The starting design was a 63-residue minibinder that laid two helices across the β-sheet of the bacterial UPF0237 protein DRQ18_00665.

Target: MGLEPTKGKKVIVTVVGKDRPGIVAAMSGKIASFNVNILEISQTILSGYFTMTMVCDLSTGNTDFSTFKQELEREGERIGVRVYVQDEEIFRYTQRI

Starting design: SEEEARRRQEAFEKLLRMYRRNFRIMLRTDPEYAREYQREFNAIIEKFEREEEEERRRRRANQ

Folding the sequences together gives this model.
Amino acid sequence: MGLEPTKGKKVIVTVVGKDRPGIVAAMSGKIASFNVNILEISQTILSGYFTMTMVCDLSTGNTDFSTFKQELEREGERIGVRVYVQDEEIFRYTQRI
Amino acid sequence: SEEEARRRQEAFEKLLRMYRRNFRIMLRTDPEYAREYQREFNAIIEKFEREEEEERRRRRANQ
């Protein structure tokens, strides 16, 4: 926002919880329901816990950041995992500056 | 086995990279959210460290 147009609207989604079947399917399905592409997935399992980070592109999606964040956090609650959602614009600014 | 130990260490290092990258960004924008995130990952790290200590104890007992 502001004076400089932002090209992409990238959002970082992080999922943390006890490892169980269906976490990726549930989260990726919810993201897809907003017509949002997943550009990157990185995951690991340690000590019985699943952790995953997804980079998502909201530019093609039919939702804004606030709604996307709230609905993904709710989906995490439904399936028993914790979900964190953050704006990539902040990532890009911090990494270079 | 050595291969299993290596895989566990690699998973731990990957988790730490994921954690560190995201925590710094979250802390600047939403400190309470960042603290929740930190607590979640710390719990996993502490569990891993306890498991590694137990494994070291088992190895000494078997020598």
């Amino acid at each position: 926002m502001g004076l400089e147009p932002t090209k992409g609207k990238k959002v970082i989604v992080t999922v943390v919880g006890k490892d169980r079947p269906g976490i990726v399917a549930a989260m990726s399905g919810k993201i897809a329901s907003f017509n949002v592409n997943i550009l990157e997935i990185s995951q690991t399992i340690l000590s019985g816990y699943f952790t995953m980070t997804m980079v998502c592109d909201l530019s093609t999606g039919n939702t804004d950041f606030s709604t996307f964040k709230q609905e993904l956090e709710r989906e995490g609650e439904r399936i028993g995992v914790r979900v964190y959602v953050q704006d990539e614009e902040i990532f890009r600014y911090t990494q270079r500056i | 086995s050595e291969e299993e130990a290596r895989r566990r260490q690699e998973a731990f290092e990957k988790l730490l990279r994921m954690y560190r990258r995201n925590f710094r960004i979250m802390l600047r924008t939403d400190p309470e959210y960042a603290r929740e995130y930190q607590r979640e990952f710390n719990a996993i790290i502490e569990k891993f460290e306890r498991e590694e200590e137990e494994e070291r104890r088992r190895r000494r007992a078997n020598q």

Helix 1 ran from the target's L46, met by binder F12 and L15, to its I90, F91 and T94, met by binder I25, R28 and T29. Helix 2 ran back, with binder Y33 and Y37 on target Y84 and binder K47 and E51 at target S47. All structures and binding effects here were computed, and none was measured. Below, residues are the binder's unless marked as the target's.

In the first step, the Y33→L + Y37→L + E51→K variant had far poorer predicted recognition of the target than the starting design. Both leucines still touched target Y84, but Y33's hydrogen bonds to target E73 and the V85 backbone were gone, as was E51's to target S47. Polar anchoring had thinned in two places, though no one mutation could be blamed.

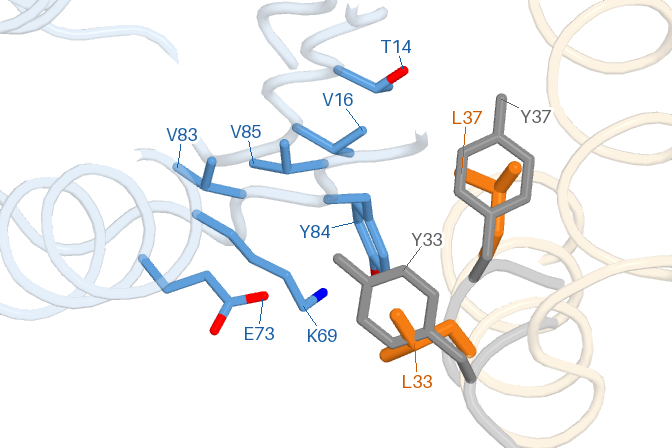
Y33→L and Y37→L near target K69, E73 and Y84, with old side chains gray, new ones orange and target residues blue. Dashes in these pictures mark polar contacts in a single prediction; the discussion ignores those that don't recur across predictions.

Introduced alone, E51→H severely compromised predicted affinity. Histidine rested on target S47 without the glutamate's hydrogen bond. Helix 1 also shifted its contacts, gaining a salt bridge from R21 to target E88 but losing K14's hold on target Q43 and T44 and L15's on target L46. The bond to the serine may help keep the whole binder in register.

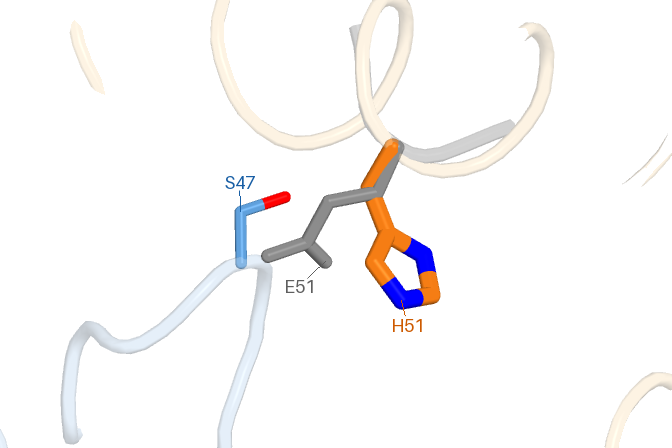
E51→H beside target S47, with the old binder laid onto the new pose.

The A11→L + R21→E + M26→K variant showed sharply reduced binding in the model and could not be placed reliably. M26 had lain against target Y84 and Q86, where a charge may be hard to bury, and the new E21 could have been repelled by target E40.

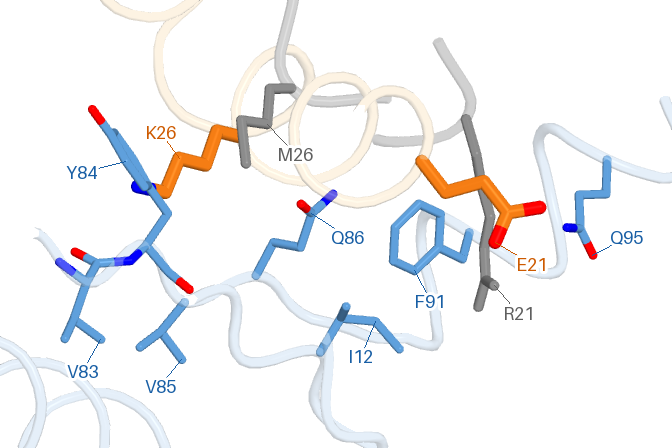
M26→K and R21→E near target Y84, Q86 and F91, with the variant laid onto the earlier pose.

Per the model, R8→F + L15→Q + K47→R greatly impaired recognition, again leaving no dependable pose. R8 had been peripheral, but L15 had covered target L46 and K47 had bonded to the target S47 backbone. A polar amide on that leucine was one plausible cost.

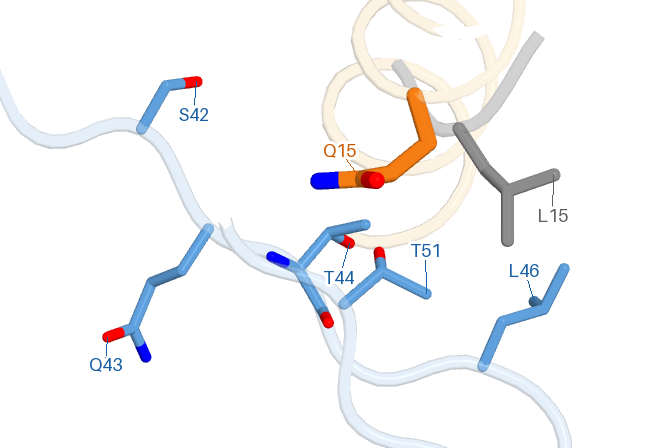
L15→Q near target T44, L46 and T51, with the variant laid onto the earlier pose.

Swapped into the starting design, R28→A boosted predicted binding, and this became the current lead. Alanine touched target T94 just as arginine had, so the contacts did not explain the gain. Its helix-forming tendency may have helped.

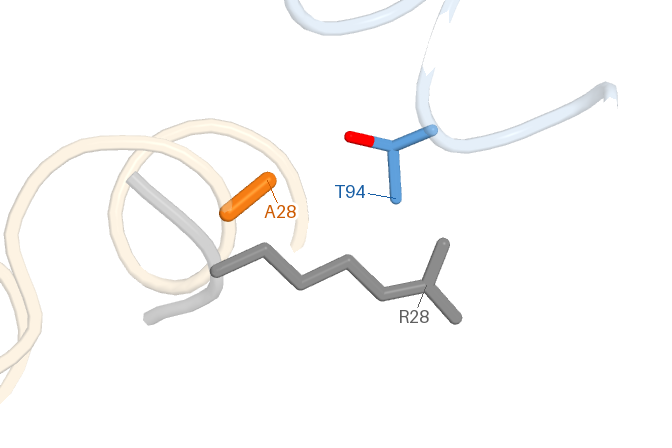
R28→A beside target T94.

With M18→I + N22→Q + Y37→F, computed recognition was poorer than in the current lead. Position 18 traded target M52 for T53, Q22 touched target I12 instead of hydrogen-bonding to T14 and T53, and F37 no longer reached target V16. F41 gained contacts on the sheet, apparently without compensating.

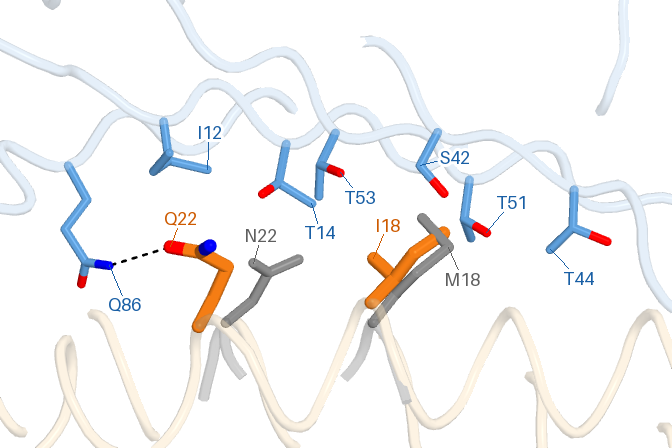
M18→I and N22→Q near target I12, T14, T51 and T53.

The next step, A11→G + Y33→N + I44→R, badly compromised predicted affinity and gave no credible complex. Glycine can loosen a helix, asparagine has less reach than tyrosine, and arginine put a charge where I44 had met target L46 and Y49. Any of these could have contributed.

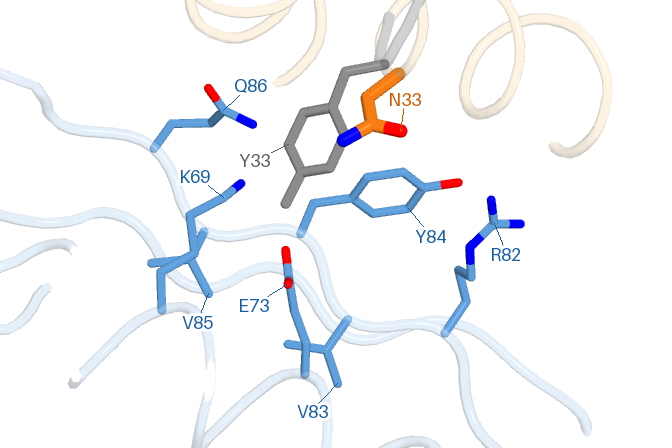
Y33→N near target K69, E73 and Y84.

The F12→L + A28→P + Y37→F variant showed reduced predicted binding. L12 kept target L46, but proline, a poor fit within a helix, let go of target T94. F37 again lost target V16, which hinted that the tyrosine hydroxyl helped seat the ring.

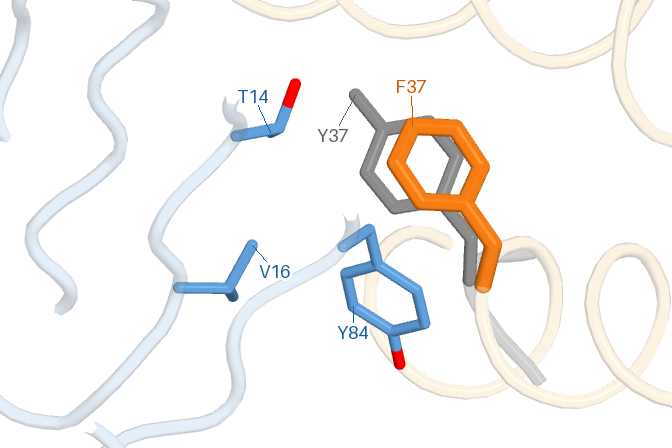
Y37→F over target T14, V16 and Y84.

According to the model, L15→Y + M26→H + E40→F strongly impaired recognition, and no trustworthy pose emerged. Phenylalanine could not have kept E40's hydrogen bond to target Y84, and the other two mutations put polar groups into packed sites.

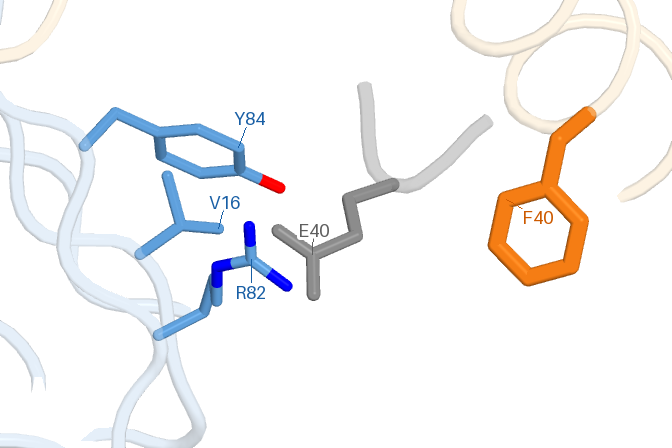
E40→F near target V16, R82 and Y84, with the variant laid onto the earlier pose.

Added to the current lead, L15→F + N22→Q + Y33→D boosted predicted binding, and all three were carried forward. F15 covered target T44, L46 and T51 as leucine had, and Q22 kept the hydrogen bond to target T14. D33 gave up the tyrosine's bonds but formed salt bridges with target K69 and R82 and a hydrogen bond to target Q86, while still touching target Y84. A28 and T29 also settled onto target F91. An acid between two basic residues was an attractive explanation, although the mutations were not separated.

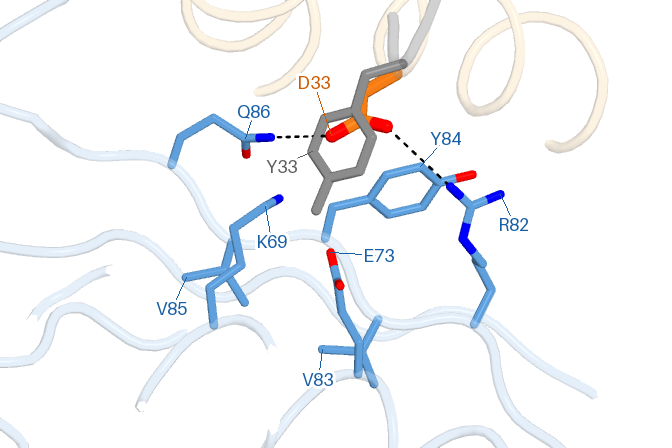
Y33→D among target K69, R82, Y84 and Q86.

In the R24→A variant, predicted recognition was about equal to that of the current lead, and the mutation was not kept. Arginine had only grazed target F91 and Q95, so there was probably little to lose.

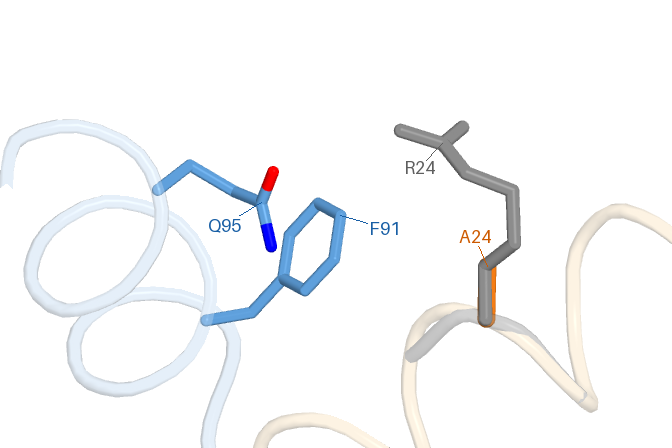
R24→A near target F91 and Q95.

Introduced together, T29→E + D33→Q + F48→V greatly lowered computed affinity. Neutral Q33 kept only its contact with target Y84, and E29 left the target's hydrophobic I90 and F91 for its Q86. V48 touched more of the target around S47, which seemingly did not offset the lost salt bridges and packing.

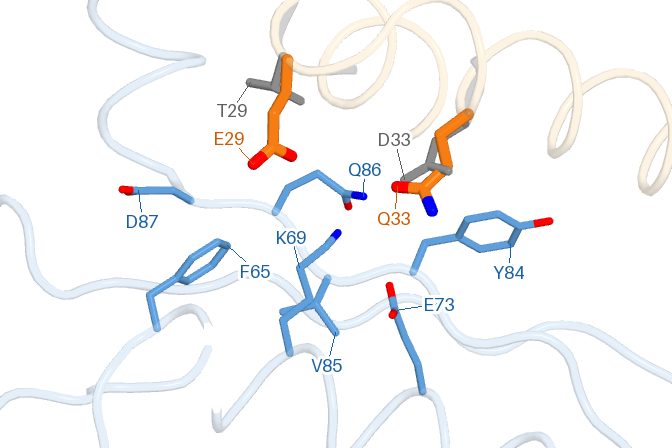
D33→Q and T29→E near target K69, Y84 and Q86.

The A11→V + F12→L + D33→N variant showed weaker binding in the model. V11 stayed marginal and L12 only brushed target L46. N33, close to aspartate in shape, hydrogen-bonded to target R82 but made no salt bridge, again suggesting that the charge mattered.

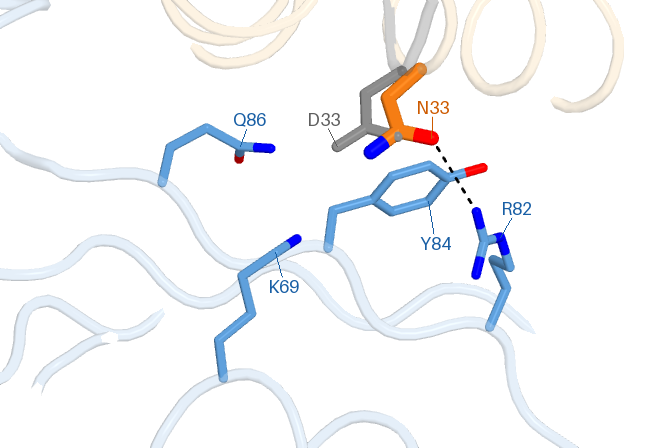
D33→N near target K69, R82, Y84 and Q86.

Per the model, M26→E + E36→M + E40→S severely impaired recognition, leaving the pose undetermined. The step removed both glutamates beside target R82 and Y84, including E36's salt bridge, and put a charge where methionine had packed on the sheet.

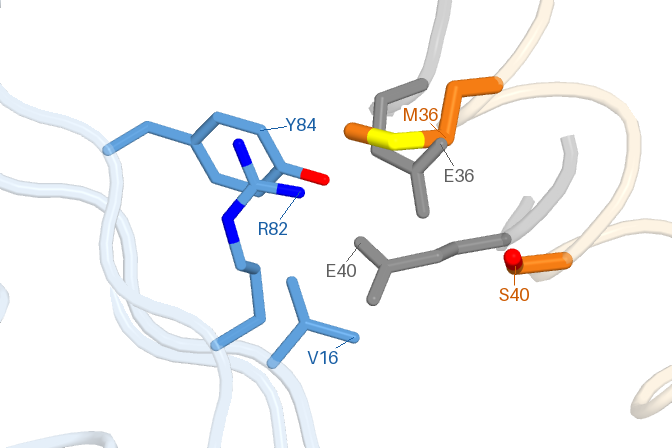
E40→S and E36→M near target V16, R82 and Y84, with the variant laid onto the earlier pose.

Swapped into the current lead, R8→Q + R24→G + E36→P cut predicted binding drastically, with no convincing placement. The arginines had hardly engaged the target. Likelier causes were the loss of E36's salt bridge to target R82 and the strain of glycine and proline within the helices.

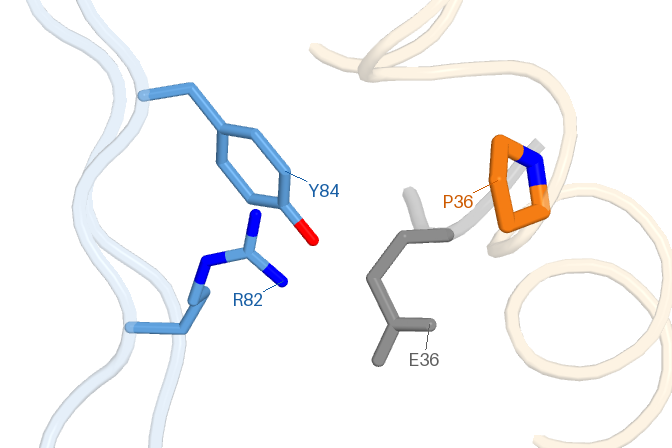
E36→P near target R82 and Y84, with the variant laid onto the earlier pose.

In the I44→W variant, modelled recognition was poorer than in the current lead. Tryptophan kept target Y49 but lost L46, while E36's packing and E40's hydrogen bond on target Y84 disappeared. The bulky ring may have nudged helix 2 out of position.

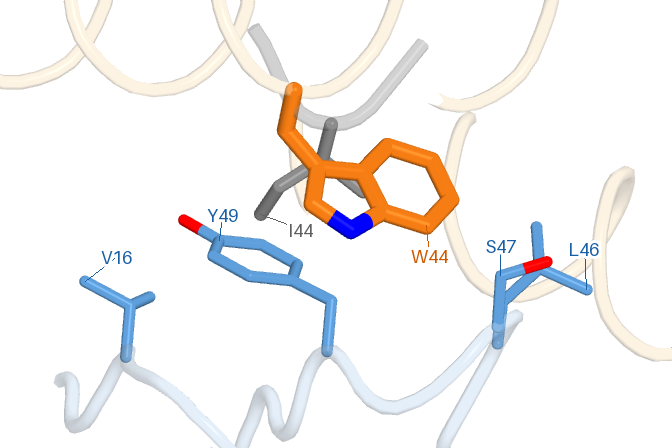
I44→W near target V16, L46, S47 and Y49.

Introduced into the current lead, E51→R compromised predicted affinity. Arginine scarcely reached target S47, and K47 lost its hold on that serine too. As with lysine and histidine here, the glutamate's hydrogen bond was not replaced.

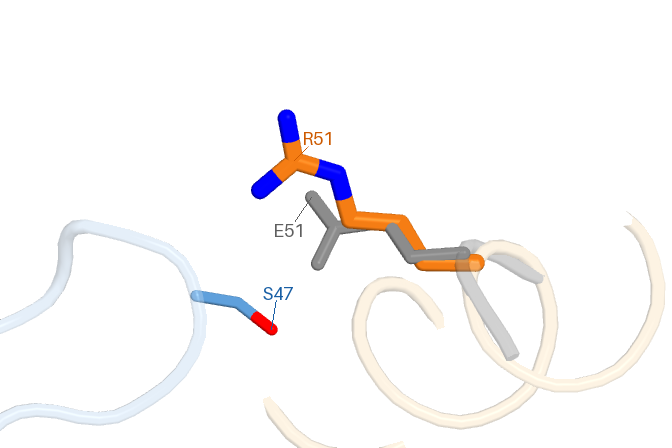
E51→R beside target S47.

The best design overall therefore carried L15→F + N22→Q + R28→A + Y33→D. It had a confidently modelled interface and was predicted to bind far better than the start.

Final design: SEEEARRRQEAFEKFLRMYRRQFRIMLATDPEDAREYQREFNAIIEKFEREEEEERRRRRANQ

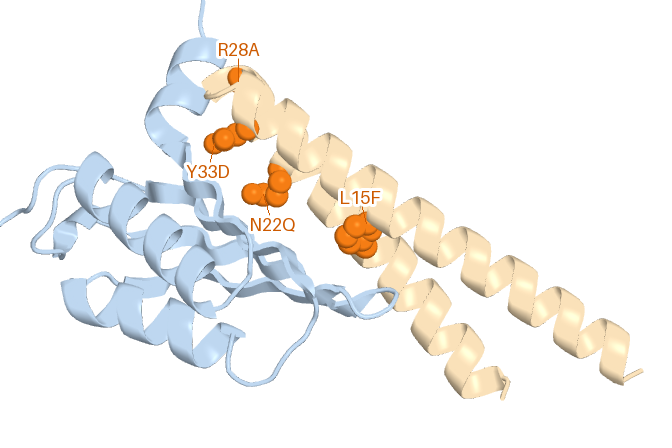
The final complex, with the target pale blue, the binder pale orange and the side chains that differ from the start as orange spheres.

For this target, the predictions favor a hydrophobic face with polar anchors at either end. Binder F12, F15, I44 and F48 cover target L46, M18 and M26 lie on the sheet, and I25, a small A28 and T29 meet target F91. Around target K69, R82 and Y84, they favor acids at binder 33, 36 and 40, beside tyrosine at 37. Binder K14 and Q22 supply hydrogen bonds to the sheet, while K47 and E51 hold target S47.

The clearest things to avoid are replacing the binder's E51 with a basic residue or histidine, and putting tryptophan at 44. On the weaker evidence of combined mutations, the predictions also disfavor neutralizing the binder's acidic patch, adding charge at 26, 29 or 44, and placing glycine or proline within either helix.